A tyrosine on a β-strand of HicB, an antitoxin from Actinomycetaceae, lies in the middle of the site, with further strands on one side and a helix on the other. Structures and effects on binding here are all a prediction model's estimates, presumably reasonable but never measured.

Target: MRVMIDVKLNRSGKWWAAEVPVGDRTFYTQGRDLAEVKMMAEDVLKMCAEDETLPNPESMEVNLVLPRAFAADIAAYRSDQEAAQVAAEKSRKTQSTLVVRLRGEGVKVADIAAMLGITKGRVSQLAKA

Starting 80-residue minibinder: MKKIKITLKAIIRYEDYVHLVFEISSDDSDEKKPFDVVVSAETYDRFEDEFGDGDGDDDDDDDVREMFRIILRQALKKFQ

Modelled complex:
Amino acid sequence: MRVMIDVKLNRSGKWWAAEVPVGDRTFYTQGRDLAEVKMMAEDVLKMCAEDETLPNPESMEVNLVLPRAFAADIAAYRSDQEAAQVAAEKSRKTQSTLVVRLRGEGVKVADIAAMLGITKGRVSQLAKA
Amino acid sequence: MKKIKITLKAIIRYEDYVHLVFEISSDDSDEKKPFDVVVSAETYDRFEDEFGDGDGDDDDDDDVREMFRIILRQALKKFQ
Repeated sequence: MRVMIDVKLNRSGKWWAAEVPVGDRTFYTQGRDLAEVKMMAEDVLKMCAEDETLPNPESMEVNLVLPRAFAADIAAYRSDQEAAQVAAEKSRKTQSTLVVRLRGEGVKVADIAAMLGITKGRVSQLAKA
Repeated sequence: MKKIKITLKAIIRYEDYVHLVFEISSDDSDEKKPFDVVVSAETYDRFEDEFGDGDGDDDDDDDVREMFRIILRQALKKFQ
């Protein structure tokens, strides 16, 4: 079973400041980039494991929590990415359906390929579905 | 005006990092709060070498001063 440790980040100048909660204590660490901050947070967990009051650090996963100042913009970016992925997936399903219909109407493979902007081989592949 | 006292209680050196144990208090409360900072050994060694009198003009000096600012900001946050 993995335990998630939420490490709160703040930006300060060129540094990331991090709050690492361990039991009822909070350890503060820092790093120049997110990779360094994550490594430092993992080192805090390793250090605390040596006093036998913390579960095995291998069972713990550090989750970096970005500042709220970034959260809205990042959420918007992620939403846009997801919408693009959904749209691309819908397009692929529509493409398959359209190829089958056009072949059923007797439209030549070459014409379908030109109409949809895909290769003849791709049209033949989709027509077998 | 609230006066904050930060006392260094211990420096614990490990191979790759240093654990600094502080105690935070203020003159308007009996409460004392622990404040634990962990820095990389590399950063800590640069901090010791610089002992900030403020006349350094190296980019590395700016990094050390910024690390100090992070420590102070984290310490003051305990009293908000």

That tyrosine is target Y28. The binder's third strand pairs with it through the backbones of D36 and V38. Binder Y14, Y17 and H19 gather around M47 on the target's helix, while the binder's second helix lies across target S12, W15 and Q30. Each variant is compared with the parent, the best design so far.

With D36E and R73E, computed binding goes up. On the third strand, E36 keeps the aspartate's salt bridge to target R25, its contact with F27 and its backbone pairing with Y28. On the second helix, position 73 loses its hydrogen bond to target S12. Binder V37 and V39 now meet target Y28 and Q30, and binder D63 pairs with target K14. Neither mutation can be credited alone, and both pass into the new parent.

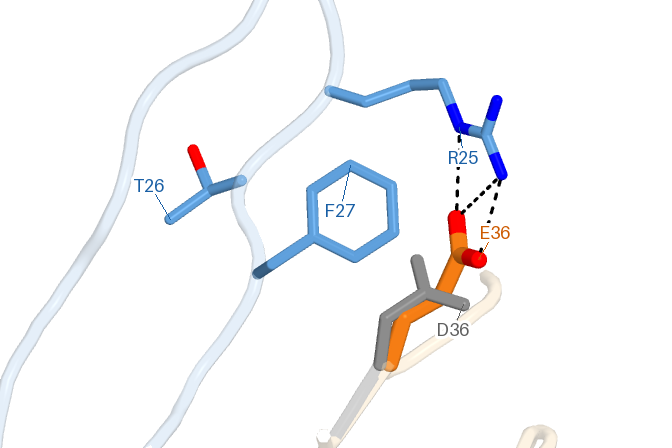
D36E beside target R25, T26 and F27, with the old side chain gray, the new one orange and the target's residues blue. The close-ups each come from a single predicted structure, whose polar contacts are dashed; the discussion ignores those that don't recur across predictions.

The variant carrying S40Y and I71H is inferior by the computed score. Strand residue 40 touches target M40 as either serine or tyrosine. Helix residue 71, which only grazed target Q30, now hydrogen-bonds to it and leans on Y28 and T29. The added contacts do not explain the decline, and the parent stays.

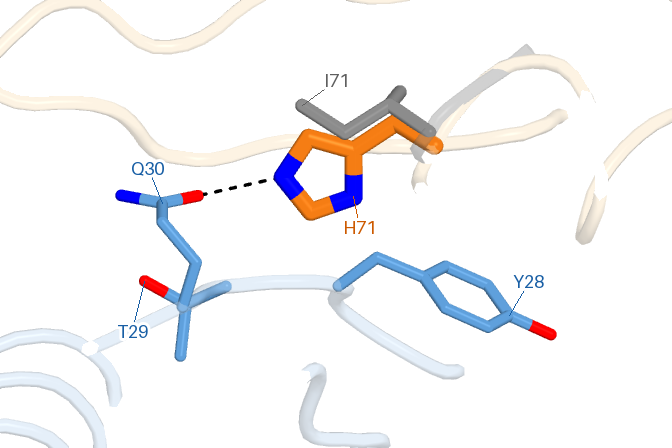
I71H with target Y28, T29 and Q30.

Y14K leaves computed binding about level. This binder loop residue trades contact with target M47 for a salt bridge to E50, perhaps an even exchange. It is not kept.

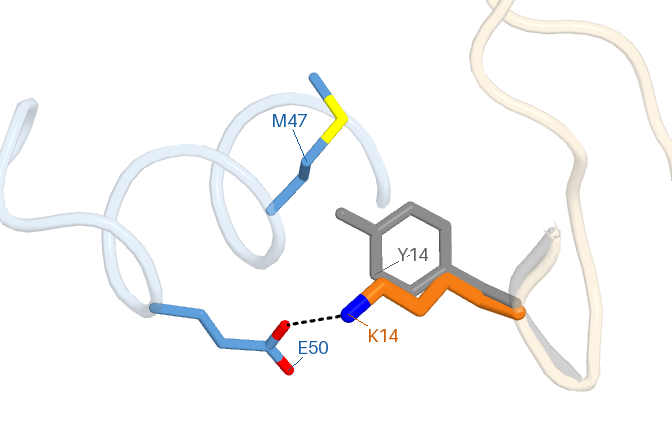
Y14K near target M47 and E50.

E36L with V38I sends computed binding sharply down. The model can no longer place the binder reliably. Leucine cannot form the salt bridge to target R25, and isoleucine adds bulk where valine fitted against target V44 and M47. Either could be responsible.

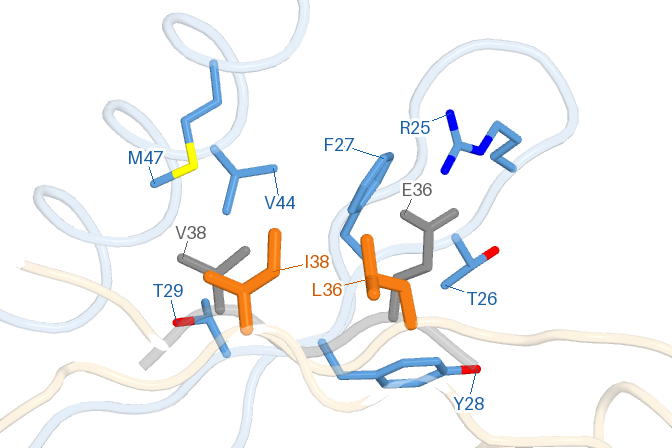
V38I and E36L among target R25, F27, Y28, V44 and M47.

E36Y is far inferior by the computed score. The tyrosine keeps the backbone pairing with target Y28 and rests against R25 and F27, but the salt bridge is gone. This suggests that position 36 needs its negative charge.

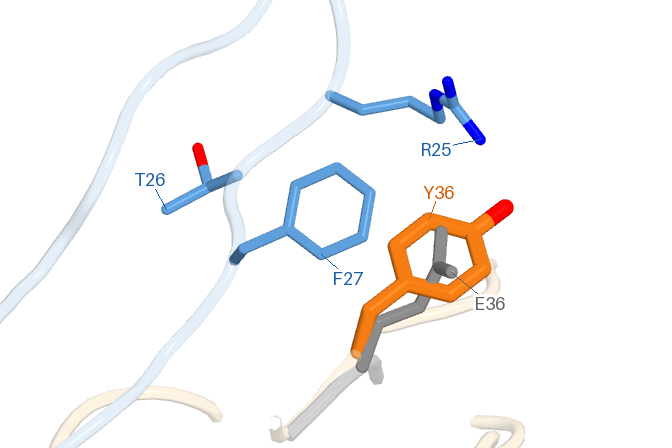
E36Y against target R25, T26 and F27.

After R13L, computed binding holds steady. Neither side chain at this position on the binder's first strand makes lasting contact with the target, and the parent is retained.

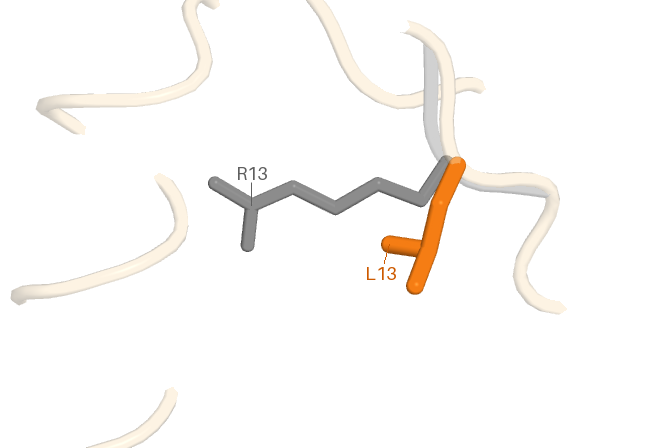
R13L, with no target residue close enough to draw.

E36D and D63E together make little difference to computed binding. Aspartate at 36 still bridges to target R25, so either acid appears to serve. On the second helix, D63 had salt bridges to target K14 and R32 and a backbone hydrogen bond with W15, whereas E63 only brushes them. Neither mutation is adopted.

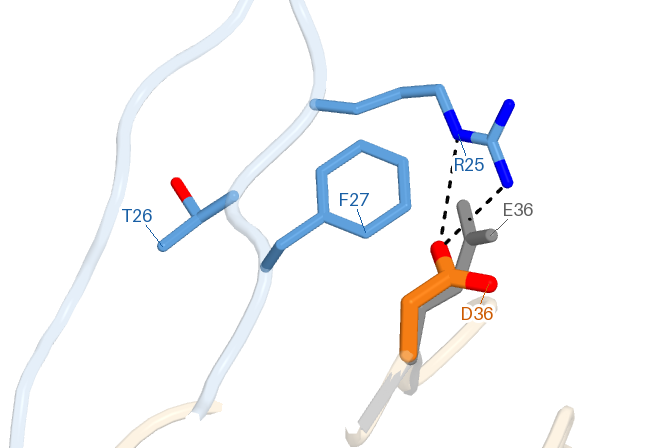
E36D beside target R25, T26 and F27.

D63Q comes out about even by the computed score. The neutral amide replaces the salt bridges with a hydrogen bond to target R32. Charge seems dispensable here, unlike at binder position 36, but the parent keeps D63.

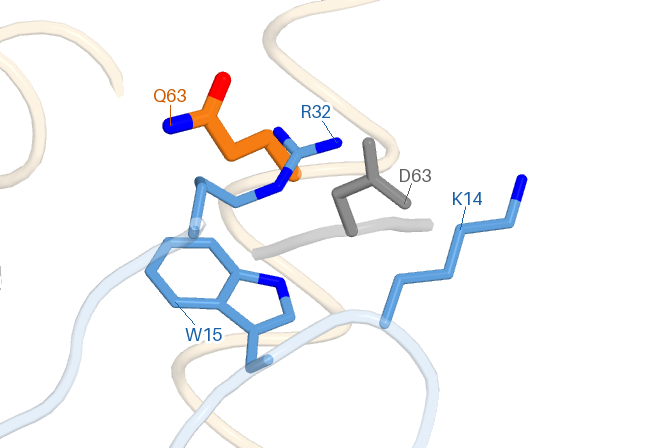
D63Q with target K14, W15 and R32.

Computed binding goes down steeply with V38Y. No dependable complex is predicted. Valine's backbone hydrogen-bonds to target Y28, T29 and Q30 while its side chain tucks against V44 and M47. A large ring probably cannot fit there without prying the strands apart.

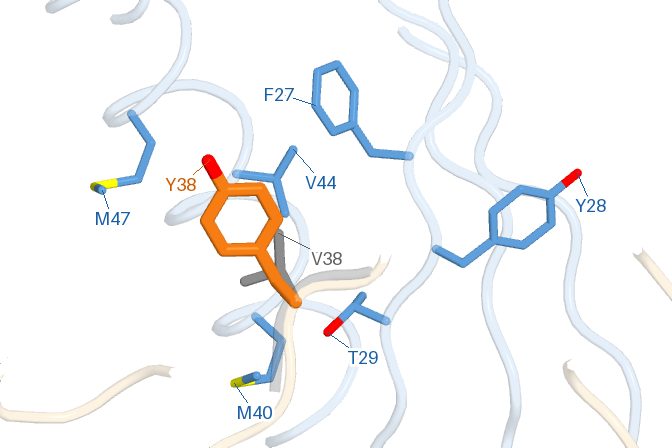
V38Y amid target F27, Y28, T29, M40, V44 and M47.

M67T with I70Y, both on the second helix, is inferior by the computed score. T67 keeps methionine's contact with target Q30 but leaves W15, and Y70 moves from target S12 and W15 to A17. Binder V38 also loses its backbone bond to Q30. Uncovering the tryptophan or loosening the strand may account for the drop.

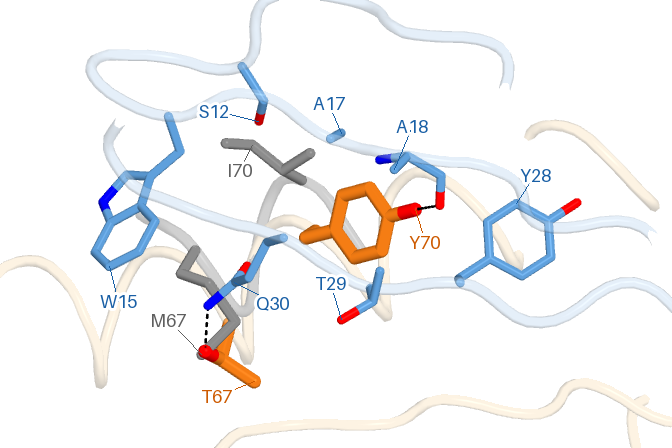
I70Y and M67T near target S12, W15, A17 and Q30.

For F35N plus V39A, computed binding goes a long way down. The binder's position becomes uncertain. In the parent, these third-strand residues lie against target Y28 and Q30 respectively. Both replacements remove hydrophobic surface and are poorer strand formers, though their effects cannot be separated.

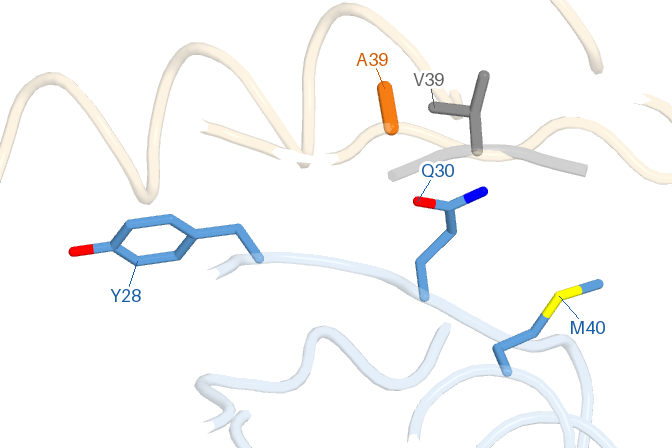
V39A with target Y28, Q30 and M40.

The pair E36A and V38P is far inferior by the computed score. The model finds no trustworthy docking. Alanine lacks the charge that met target R25, and proline lacks the backbone NH used in strand pairing, so both plausibly do harm.

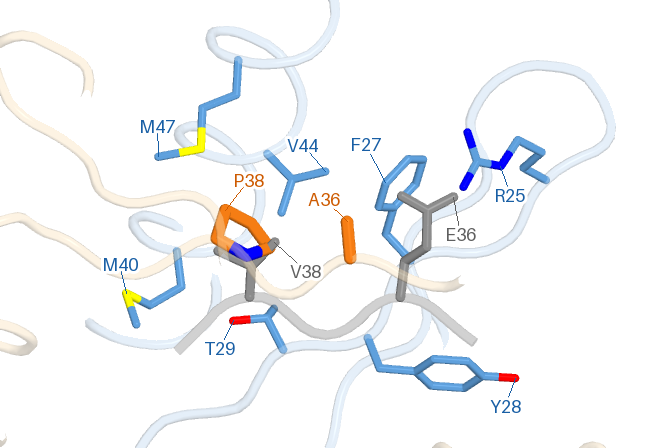
V38P and E36A facing target R25, F27, Y28, V44 and M47.

R69M and K78R leave computed binding essentially unchanged. Binder position 69, on the second helix, has no stable target contact before or after. Farther along, R78 lies against target Y28 and hydrogen-bonds to it, where lysine hardly reached. The extra contact brings no evident net gain, and the parent stands.

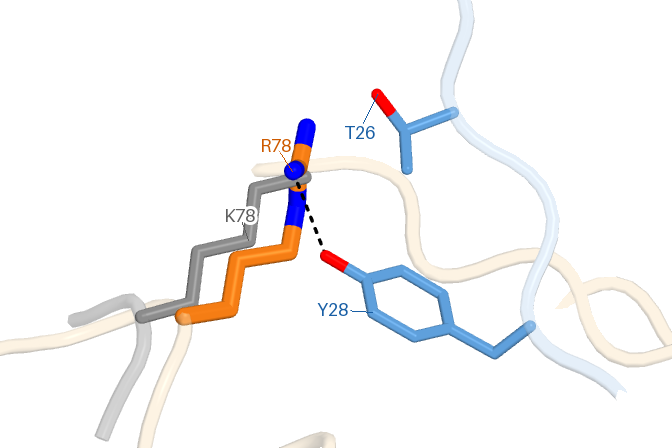
K78R beside target T26 and Y28.

V37K takes computed binding far down. The arrangement of the complex is no longer clear. Valine sat against target Y28 in the middle of the paired strand, and a flexible, charged lysine likely suits both the ring and the strand less well.

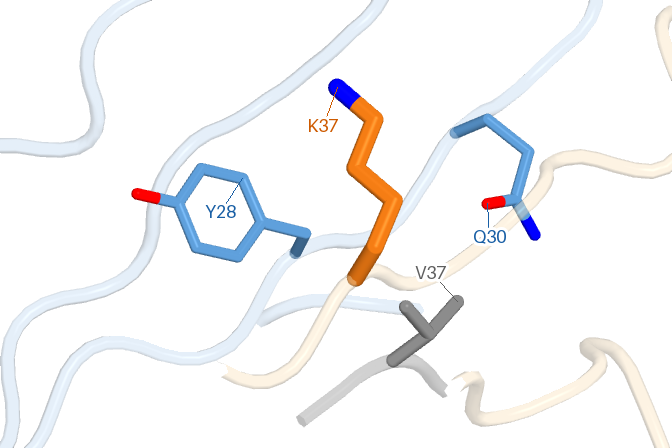
V37K laid onto the parent's pose, with target Y28 and Q30.

With E66R and I71V, the variant is inferior by the computed score. Both helix positions were marginal: 66 loses its faint contact with target S12 and G13, and 71 goes from skimming Q30 to skimming A17 and Y28. Binder V38 again loses its backbone bond to target Q30, which may matter more.

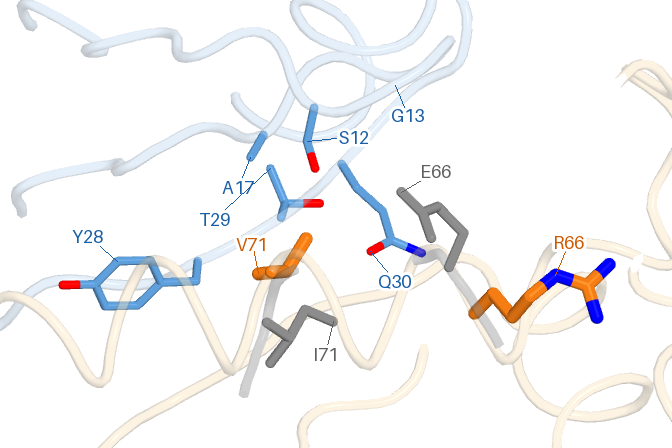
E66R and I71V near target S12, G13, A17, Y28 and Q30.

Y17L combined with I71D drives computed binding down heavily. No binding mode is predicted with confidence. Y17, on the binder's second strand, covered target D43 and M47, and leucine may be too short to do so. An aspartate replacing the hydrophobic I71 near target Q30 could also unsettle the binder's helix.

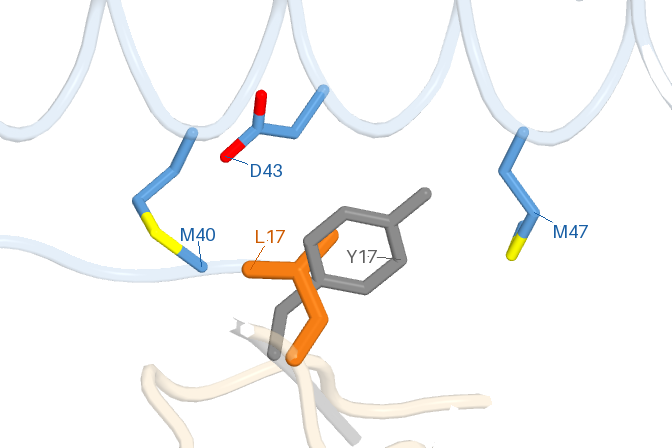
Y17L laid onto the parent's pose, with target M40, D43 and M47.

Under M67E, computed binding goes down. Glutamate keeps methionine's contacts with target W15 and Q30 and adds hydrogen bonds to Q30, yet binder V38 loses its own backbone bond to that residue. The acid may compete with the strand for Q30, or be costly to bury beside the tryptophan.

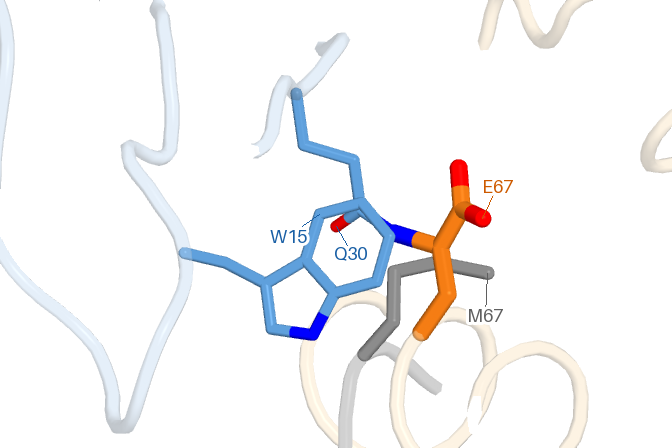
M67E with target W15 and Q30.

F35Y is far superior by the computed score. The ring still lies against target Y28, and the hydroxyl shows no new bond to the target. Elsewhere, binder E42 gains a salt bridge to target R32, E66 meets W15 and R69 hydrogen-bonds to the backbone of S12, while binder V39, D63 and M67 lose some contacts. A subtle reseating may help, but the contacts do not fully explain so large a gain. This variant becomes the parent.

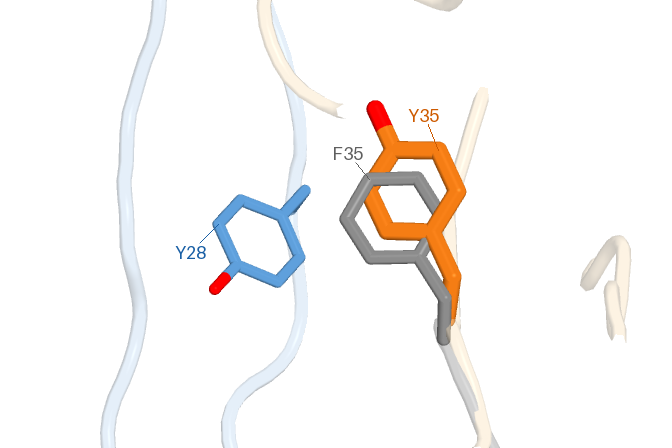
F35Y against target Y28.

Y17E makes computed binding go down drastically. The model cannot settle on a placement. The mutation removes the ring covering target M47 and puts a negative charge near target D43, so lost packing and repulsion are both likely causes.

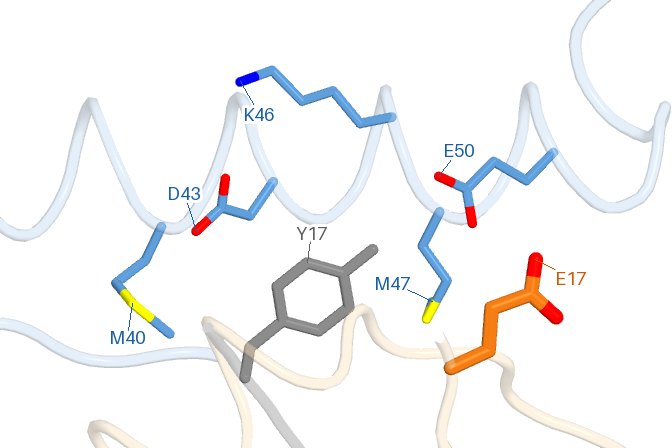
Y17E laid onto the parent's pose, with target M40, D43, K46, M47 and E50.

The best design carries F35Y, D36E and R73E. It is far superior to the start in computed binding, and its interface is predicted with confidence.

Final sequence: MKKIKITLKAIIRYEDYVHLVFEISSDDSDEKKPYEVVVSAETYDRFEDEFGDGDGDDDDDDDVREMFRIILEQALKKFQ

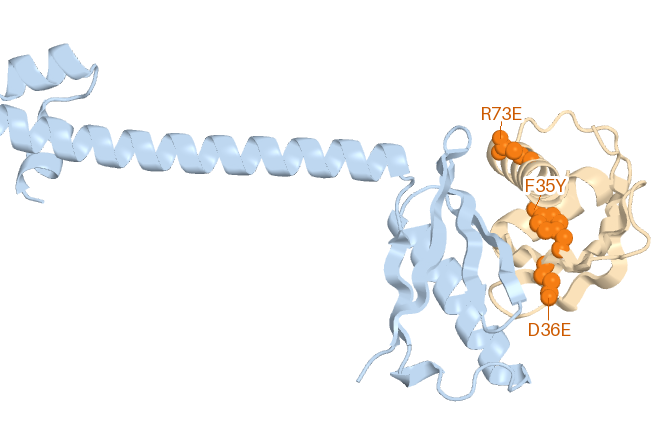
The final complex, target pale blue and binder pale orange, with side chains that differ from the start as orange spheres.

The predictions favor a binder that pairs a strand with target Y28 through Q30, with binder positions 35 to 38 carrying the interface. They favor tyrosine over phenylalanine at 35 and valine at 37, both against target Y28, an acid at 36 for target R25, and a compact valine at 38 for target V44 and M47. Off that strand, they favor keeping tyrosine at binder 17 over target D43 and M47, and hydrophobic residues at binder 67 and 70 near target W15. Binder positions 13, 14 and 63 tolerate the changes tried.

The predictions argue against removing the acid at binder 36, adding bulk at 38, putting lysine at 37, or placing an acid at 17 or 67. Extra side-chain hydrogen bonds are not enough on their own, and every variant that still docks but loses the backbone bond from binder V38 to target Q30 is predicted to bind less well.